A heavy and light chain antibody on a bacterial SWIM-type domain: a study in side-chain fit

A glutamate near the end of a helix stands out in this site: it puts a negative charge beside a mostly nonpolar surface of leucine, isoleucine, alanine and methionine. At the other edge lies a strand and loop with an asparagine, a lysine and an arginine. The target is the SWIM-type domain-containing protein from a Clostridiaceae bacterium, and SWIM domains are known for a zinc-binding motif of cysteines and histidine. The binder is an antibody Fv, a paired heavy and light variable domain.

Target sequence: MILNIKLNEIQELATNGKAYAEGRQFFTDGYIREMIYDAAKKQYQARIYDPETGDAITTITVNKQGRPIHASCSCDDFKQFVGCCSHLVASMLLAESTEINPGKKKI

Starting antibody, heavy and light chains: VH: EVQLVQSGAEVKKPGDSLKISCKGSGYTFTNYYIGWVRQKPGKGLEWMGIIRVSKSSTRYSPSSLGQVSISVDKSISTAYLQWSSLKASDTAMYYCARPMVEQGKLYPQVAMEYWGQGTLVTVSS VL: QSVLTQPPSVSAAPGQKVTISCSGSNSNYEEDDISWYQQLPETAPKLLIYENNKRPSGIPDRFSGSKSGTSATLGITGLQTGDEADYYCGTYDSNENRWVFGTGTKVTVL

Co-folded model of the target and the binder:
């Protein structure tokens, strides 16, 4: 399963430029410790190592076309704002660039 | 109290330019989106576009793309809808609306919670 | 194909229940949330229902929403003369990244 979203859409969804930049850094540094795709929920689930706040848990729910329709993160930034926190940016970058097989972890 | 107050009614001719306004008050303007919706005489609601105020980034409906411009002035908490050359078919009521924003949401997929009073634009020769 | 279809009109006597359907193409809107709006004569639209079945503060519980697949329904119980208005469904189309409104339904109180 590959997330159906364009890179410029991920950048637009980021709450601000800092969230996008940090999310790209988490992605490039390999801080996404695991990601699975739950086919029954149509949902990506990931654990992101964040050295400042500890691990963050992200979810991304998709429609039949693989478009993201809902998302969540355990971090305070996501809970306070609309759009993607840095952890969700990282998760979307991985899910957009990499096929995630149902039920398998991706590191 | 959250309010969206629009500029007054306009009577124009084909080919005229026009810029109508929507001023938000009672909330932090930059934390929200502003959408524009038109309603032609005797017709239903038609979404025209949306602006994410914090980024000044816009998306347009297919029928509005290249026909109208959406912008904001953050310093006065005001959004704009602008035509460079009006047509008779632009005669409509124009509403601005603020989508409901719930913390912890991905998109402005939330319903249009607050609406301006509307600006009637009449374009006739 | 990005159309939300509603019946043009419905009517009932005061105190009765009316329902208004909102239908899209099956694959386009099945997973997108539906909102409902009331437009009283010569006024701006007002939000009645969001996220398929939730009411904003100040909307009485005689207004209700439901969704099954690509079909959504607004219910109005205890119909009042003040409910005579146009009603629109709406959704954010997640595939096309745009808002779509339904064709509208005129409610007449007999």
């Amino acid at each position: 399963m590959i997330l159906n979203i364009k890179l410029n859409e991920i950048q637009e969804l980021a709450t601000n430029g800092k969230a996008y930049a940090e999310g790209r850094q988490f992605f490039t540094d390999g801080y996404i410790r695991e990601m699975i795709y739950d086919a029954a929920k149509k949902q990506y689930q990931a654990r992101i190592y964040d050295p400042e706040t500890g691990d963050a848990i992200t979810t991304i729910t998709v429609n039949k076309q693989g478009r993201p329709i809902h998302a969540s993160c355990s971090c305070d930034d996501f809970k306070q704002f609309v759009g993607c926190c840095s952890h969700l940016v990282a998760s979307m970058l991985l899910a957009e660039s990499t096929e995630i097989n149902p039920g398998k972890k991706k590191i | 109290e959250v309010q969206l107050v629009q500029s007054g009614a306009e009577v124009k001719k084909p080919g005229d330019s026009l810029k109508i306004s929507c001023k938000g008050s009672g909330y932090t303007f930059t934390n929200y989106y502003i959408g524009w919706v038109r309603q032609k005489p005797g017709k239903g609601l038609e979404w025209m576009g949306i602006i994410r105020v914090s980024k000044s980034s816009t998306r347009y409906s297919p029928s509005s793309l290249g026909q109208v411009s959406i912008s904001v002035d953050k310093s006065i908490s005001t959004a704009y809808l602008q035509w460079s050359s009006l047509k008779a078919s632009d005669t409509a009521m124009y509403y601005c609306a603020r989508p409901m924003v719930e913390q912890g949401k991905l998109y402005p997929q939330v319903a249009m919670e607050y609406w301006g009073q509307g600006t009637l634009v009449t374009v006739s020769s | 194909q990005s159309v939300l279809t509603q019946p043009p009109s419905v009517s009932a006597a005061p105190g009765q229940k009316v329902t208004i359907s909102c239908s899209g193409s099956n694959s386009n809107y099945e997973e997108d949330d539906i909102s409902w709006y009331q437009q009283l004569p010569e006024t701006a639209p007002k939000l009645l229902i969001y996220e398929n079945n939730k009411r904003p503060s100040g909307i009485p519980d005689r207004f209700s929403g439901s969704k099954s697949g690509t079909s959504a329904t607004l219910g109005i119980t205890g119909l009042q003369t003040g409910d005579e208005a146009d009603y629109y469904c709406g959704t954010y189309d997640s595939n096309e990244n745009r808002w779509v409104f339904g064709t509208g339904t005129k409610v007449t109180v007999l």

The glutamate is Glu12, the nonpolar surface includes Leu13, Ile69, Ala71 and Met92, and the polar edge runs through Asn63, Lys64 and Arg67. Antibody residues are always labeled heavy or light and numbered sequentially along each chain; residues without a label belong to the target. Nobody has measured binding here: the structures, the contacts and the effects of every swap all come from a structure prediction model.

The first mutant is heavy K55Q + light E31D, and it is predicted to be helpful. Heavy Lys55, in CDR-H2, hydrogen-bonds to the backbone of Gln11, Glu12 and Ala14; Gln55 keeps only the bond to Ala14. Light Asp31, in CDR-L1, retains the acid's salt bridge with Lys42 and its hydrogen bond to the backbone of Lys64, while heavy Arg59 gains a salt bridge with Glu12. The shorter acid still suits the lysines, but the pair does not show which swap helps. Both enter the template.

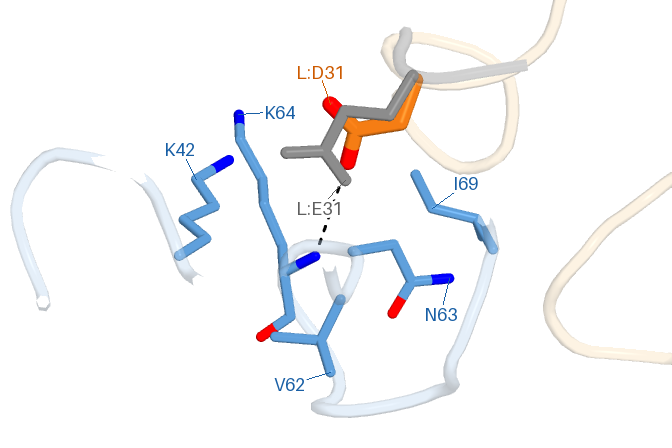
Light E31D, with the old side chain in gray, the new one in orange and target residues Lys42, Asn63 and Lys64 among those in blue. Each close-up shows one of several predicted models, with close polar atoms joined by dashes; some don't hold up in repeat predictions, and the text doesn't count them.

Next comes heavy S57T + light D31R, computed to be unfavorable. Heavy position 57, in CDR-H2, has no steady target contact before or after. Light Arg31 still packs on Asn63 and reaches the backbone of Val62, but it replaces an acid's salt bridge with a positive charge close to Lys42. Repulsion between like charges is a likely reason, though the swaps were not separated. The template is kept.

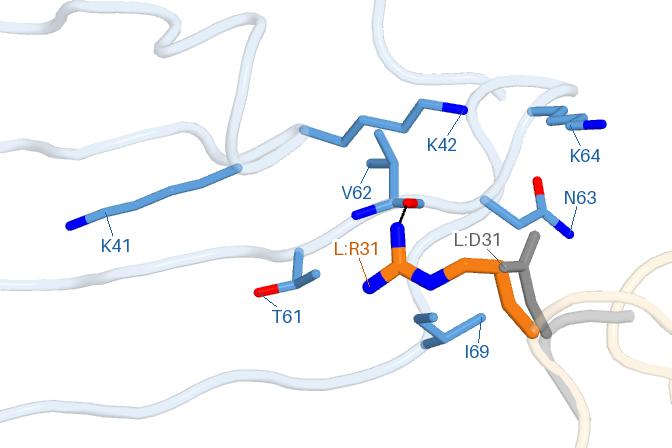
Light D31R beside target residues Lys42, Val62, Asn63 and Ile69.

With heavy R52N + heavy Y107D, predicted binding is reduced. Arg52, in CDR-H2, hydrogen-bonds to the backbone of Glu12, Ala14 and Val82, whereas Asn52 holds only Glu12. Tyr107, in CDR-H3, packs on Leu13; Asp107 makes only slight contact there. A shorter side chain at 52 and a charged one facing a leucine could each contribute, and the result cannot be divided between them. The template stands.

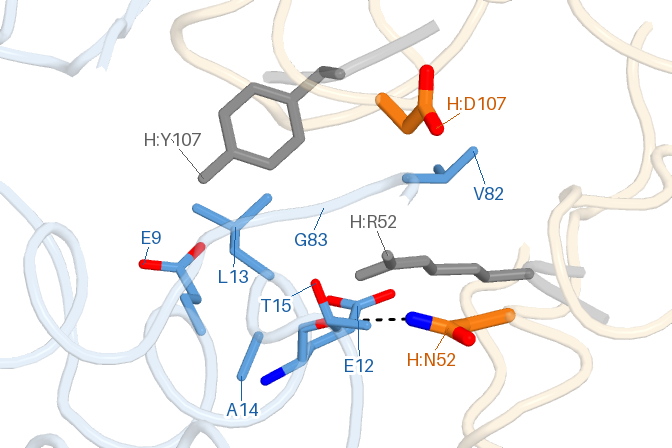
Heavy R52N and heavy Y107D near target residues Glu12, Leu13, Ala14 and Val82.

Light S94V, a single swap in CDR-L3, is predicted to be helpful. Ser94 hydrogen-bonds to Asn63, and Val94 gives that up to pack on Ile69. The bond from the light chain's own backbone to Arg67 survives, since it does not depend on the side chain. The gain probably reflects a nonpolar side chain meeting a nonpolar neighbor. It comes even though the modelled salt bridge from light Asp31 to Lys42 disappears. Val94 joins the template.

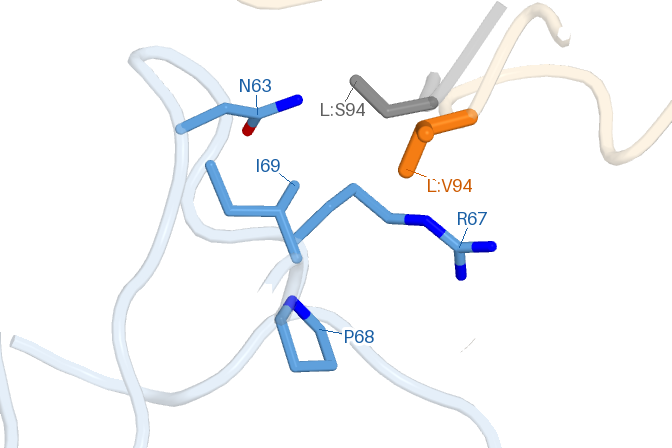
Light S94V next to target residues Asn63, Arg67 and Ile69.

The mutant light E30D + light V94N is computed to be strongly unfavorable. Asp30, in CDR-L1, keeps the salt bridge that Glu30 makes with Lys64. Asn94 keeps both the backbone bond to Arg67 and the packing on Ile69, so the local contacts do not explain so large a loss; the one listed change is that heavy Tyr107 loses its hydrogen bond to the backbone of Pro68. A polar amide against Ile69 may be a poor match, but two swaps are involved. Neither is carried forward.

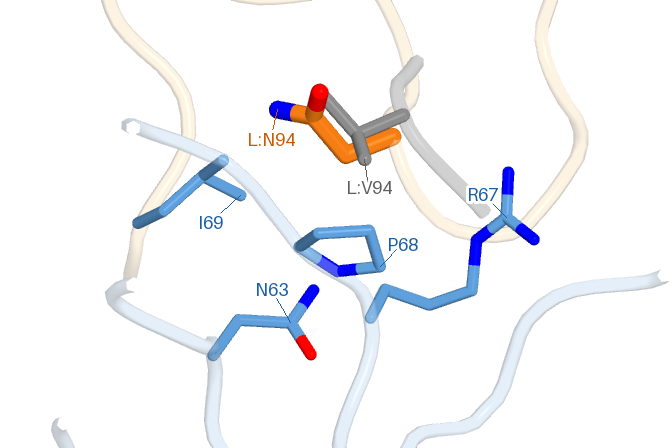
Light V94N near target residues Asn63, Arg67 and Ile69.

Heavy Q55G + heavy L106Y follows, and predicted binding is reduced. Gly55 has no side chain with which to hold the backbone of Ala14. Leu106, in CDR-H3, sits among Pro68, Ile69, His70, Ala71 and Met92; Tyr106 turns up instead against Leu13, Gly83 and Cys84, with a hydrogen bond to the backbone of Gly83. The larger aromatic ring apparently does not take leucine's place, although the loss at 55 may also count. The template is unchanged.

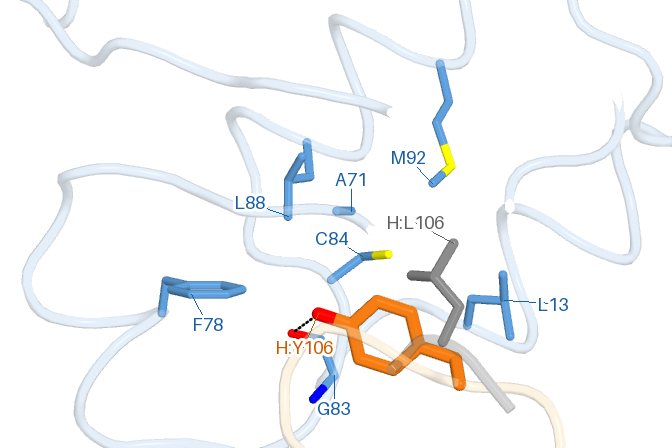
Heavy L106Y among target residues Leu13, Ala71, Gly83, Cys84 and Met92.

Heavy V101N, alone in CDR-H3, is predicted to be harmless, leaving binding about the same. Val101 packs on Val82, while Asn101 only grazes it. That nonpolar contact seems to contribute little, so its loss costs little. A neutral result does not displace the template, which still carries Val101.

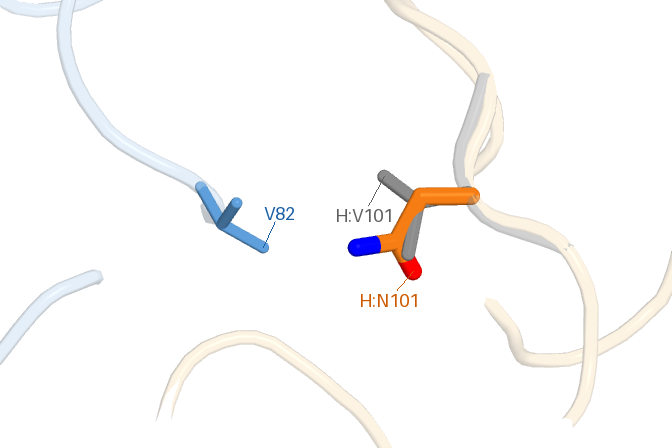
Heavy V101N facing target residue Val82.

For heavy Q55I + light E30D, predicted binding is again unchanged. Ile55 trades the hydrogen bond to the backbone of Ala14 for packing on Glu12, and Asp30 keeps the salt bridge with Lys64. One kind of contact may simply offset another at 55. The result also casts doubt on E30D as the cause of the earlier large loss with V94N, though swaps in combination can mask each other. The template remains as it was.

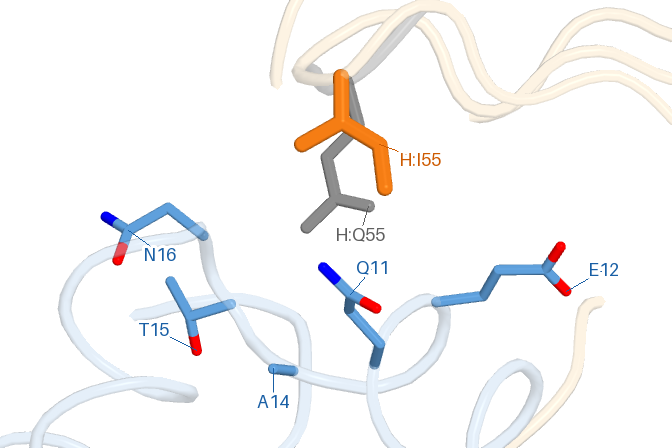
Heavy Q55I near target residues Gln11, Glu12 and Ala14.

The mutant heavy Q55K + heavy V101N is computed to be favorable. Lys55 regains hydrogen bonds to the backbone of Gln11, Glu12 and Ala14, where Gln55 holds only Ala14. Heavy Ser57 now hydrogen-bonds to Glu12, and heavy Arg52 takes over the salt bridge with Glu12 from heavy Arg59. Because V101N alone made no clear difference on this same template, the gain points to Q55K, plausibly through lysine's longer reach and its positive charge near Glu12. Both swaps are carried forward.

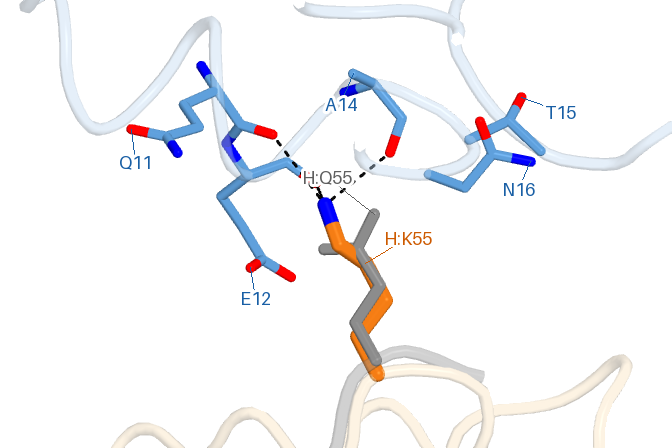
Heavy Q55K beside target residues Gln11, Glu12 and Ala14.

Heavy G104D + heavy K105E, at the tip of CDR-H3, is predicted to be strongly harmful. In the template, the backbone of Gly104 pairs by hydrogen bond with the backbone of Ala71, and Lys105 lies only lightly against Ile69 and His70. In the mutant the model cannot place either residue with confidence, so no new contacts can be read. Two added negative charges beside a largely nonpolar surface are a reasonable suspect, but the swaps are not separated. The template is retained.

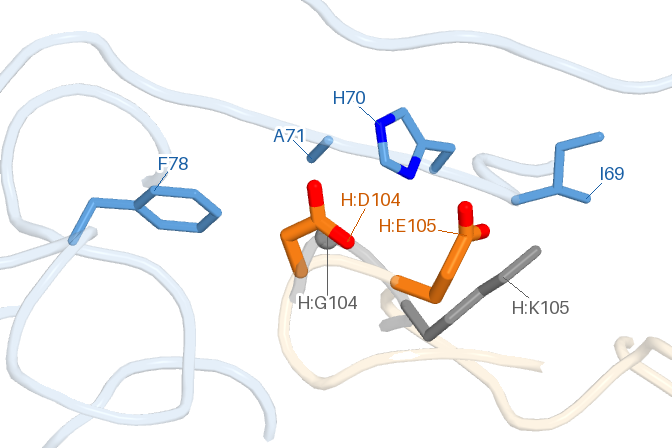
Heavy G104D and heavy K105E near target residues Ile69, His70 and Ala71.

Light D31E restores the starting glutamate, and predicted binding is unchanged. Glu31 regains a salt bridge with Lys42 and packs on Lys64 as well as Asn63, while both acids hydrogen-bond to the backbone of Lys64. Either length of acid seems to serve here, and the extra contact with Lys42 brings no clear benefit. Asp31 stays in the template.

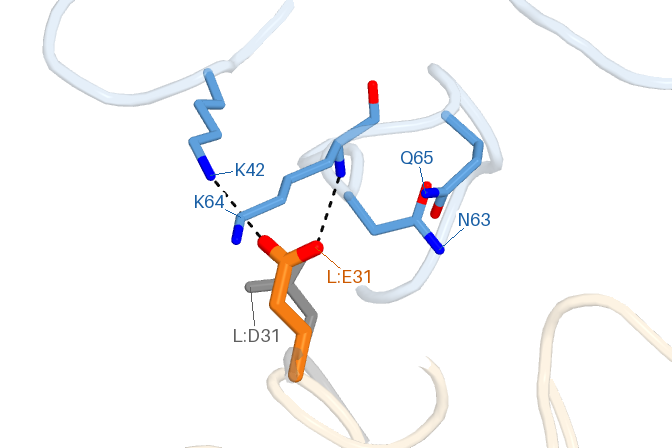
Light D31E with target residues Lys42, Asn63 and Lys64.

Heavy N101S + heavy L106F is computed to be strongly unfavorable. Residue 101 only brushes Val82, as serine or as asparagine. Phe106 contacts Leu13, Ala71 and Cys84, but loses leucine's packing on Pro68, Ile69, His70 and Met92. Phenylalanine is as nonpolar as leucine, so the size and flatness of its ring are the likelier problem, with some doubt left by the second swap. The template keeps Asn101 and Leu106.

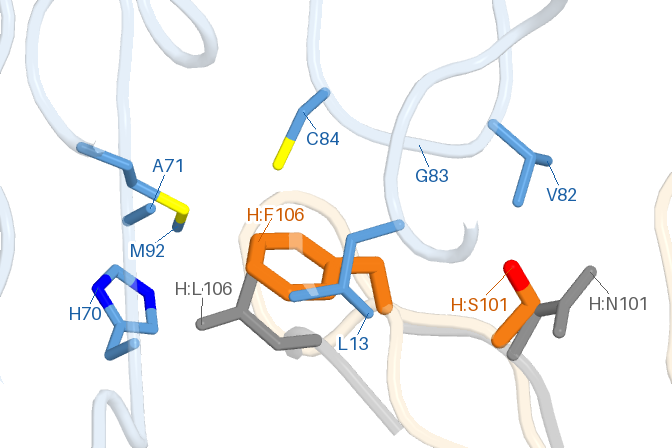
Heavy L106F and heavy N101S among target residues Leu13, Ala71, Val82, Cys84 and Met92.

Heavy L106H tests the same position alone, and it is predicted to be strongly harmful. His106 leaves the leucine's surroundings altogether, packing on Phe78, Phe81 and Val82 and hydrogen-bonding to the backbone of Phe78 and Phe81. Elsewhere, heavy Arg52 loses its salt bridge with Glu12 and heavy Gln103 loses its contacts with Phe78. A polar ring is probably a poor substitute for a compact nonpolar side chain. Leu106 stays.

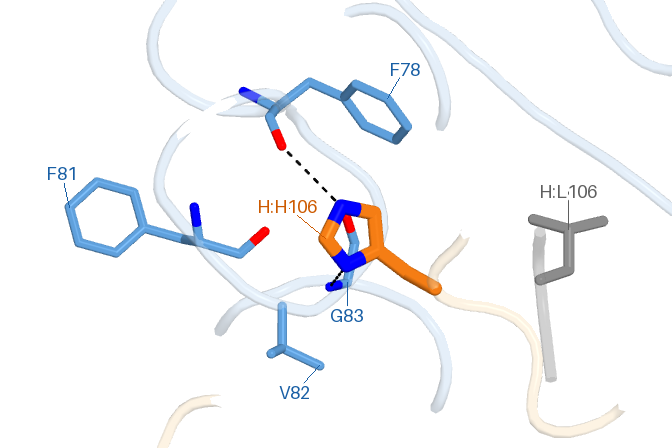
Heavy L106H near target residues Phe78, Phe81 and Val82, with the old binder laid onto the new pose.

In heavy S57I + light D31S, predicted binding is greatly reduced. Ile57 packs on Glu12 but cannot make serine's hydrogen bond to it. Ser31 touches Asn63 and Ile69 only slightly and drops the acid's hydrogen bond to the backbone of Lys64. Both swaps remove a polar interaction, which may be why the pair fares so badly, but their shares are unknown. The template goes on unaltered.

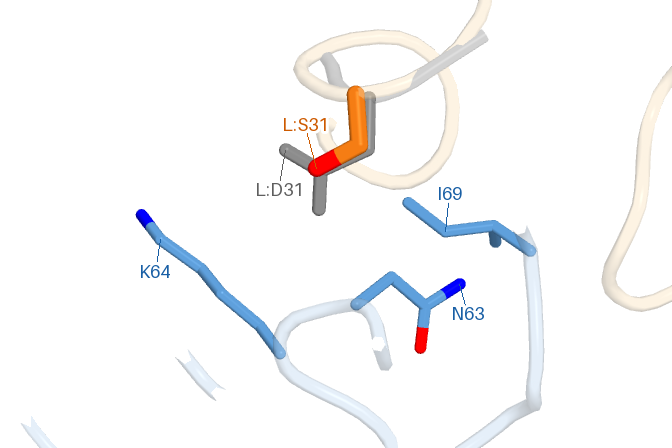
Light D31S near target residues Asn63, Lys64 and Ile69.

Heavy Q103P + light V94N is computed to be strongly unfavorable. Gln103, in CDR-H3, packs on Phe78 and hydrogen-bonds to its backbone; Pro103 cannot make that side-chain bond and scarcely meets the ring. Asn94 again keeps its listed contacts with Arg67 and Ile69, and heavy Tyr107 again loses its bond to the backbone of Pro68. This is a second large loss involving V94N, which raises suspicion of the polar swap without isolating it. Neither change is kept.

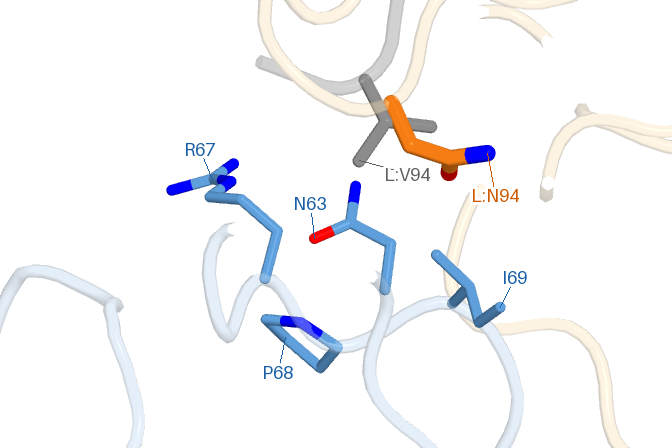
Light V94N near target residues Asn63, Arg67 and Ile69.

Heavy K55I + light S27T is predicted to be harmful. Ile55 gives up lysine's hydrogen bonds to the backbone of Gln11, Glu12 and Ala14 for faint contact with Glu12, Thr15 and Asn16. Light residue 27, in CDR-L1, has no steady contact in either form. The lost polar contacts at 55 are the likelier reason, though S27T was not tried alone. Lys55 remains in the template.

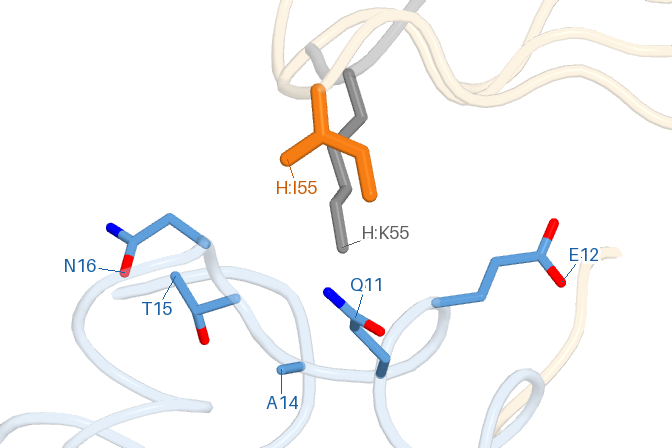
Heavy K55I near target residues Gln11, Glu12, Ala14 and Thr15.

Light N28D, a single swap in CDR-L1, leaves predicted binding unchanged. Neither asparagine nor aspartate makes a steady contact with the target, so the added charge has no close partner to help or offend. The template keeps Asn28.

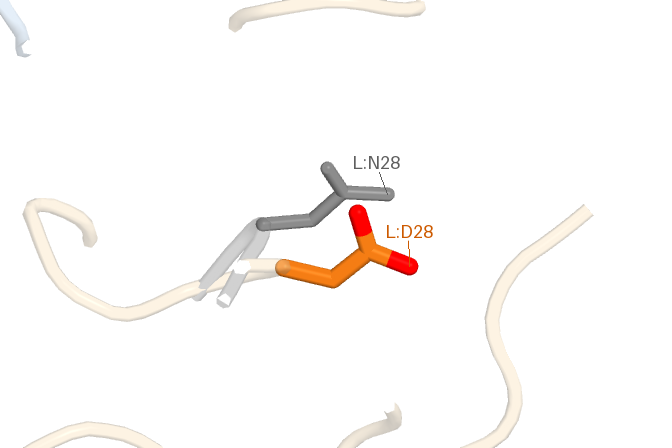
Light N28D, with no target residue close enough to be drawn.

The best design overall is therefore the template set by heavy Q55K + heavy V101N. Compared with the start, it carries heavy V101N, light E31D and light S94V, with heavy 55 back to its original lysine. Its predicted binding is far better than the starting antibody's, and its modelled interface is confident.

Final antibody, heavy and light chains: VH: EVQLVQSGAEVKKPGDSLKISCKGSGYTFTNYYIGWVRQKPGKGLEWMGIIRVSKSSTRYSPSSLGQVSISVDKSISTAYLQWSSLKASDTAMYYCARPMNEQGKLYPQVAMEYWGQGTLVTVSS VL: QSVLTQPPSVSAAPGQKVTISCSGSNSNYEDDDISWYQQLPETAPKLLIYENNKRPSGIPDRFSGSKSGTSATLGITGLQTGDEADYYCGTYDVNENRWVFGTGTKVTVL

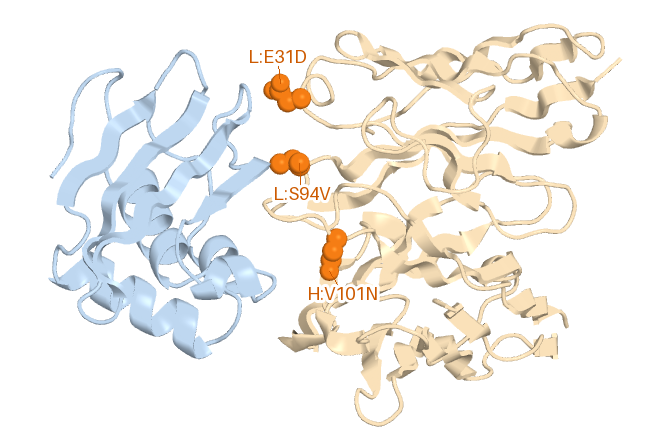
The whole final complex, with the target in pale blue, the binder in pale orange and the side chains that differ from the start as orange spheres.

What this target wants, as far as the predictions go, is a compact nonpolar side chain at heavy 106, set among Pro68, Ile69, His70, Ala71 and Met92. Leucine is favored there; histidine fails alone, and tyrosine and phenylalanine fail in company. Around Glu12, the predictions favor lysine at heavy 55, with glutamine or isoleucine weaker stand-ins, and they lean toward keeping Arg52 and Ser57. At light 31 an acid of either length suits the Lys64 edge, while arginine and serine appear only in losing pairs. At light 94, valine beside Ile69 is favored over serine, and asparagine is best avoided. Keeping heavy Gln103 and Tyr107 is prudent, as is sparing heavy 104 and 105 from paired acids, though none of these was tested alone. Heavy 101 and light 28 look tolerant, and so offer little to gain from the swaps tried.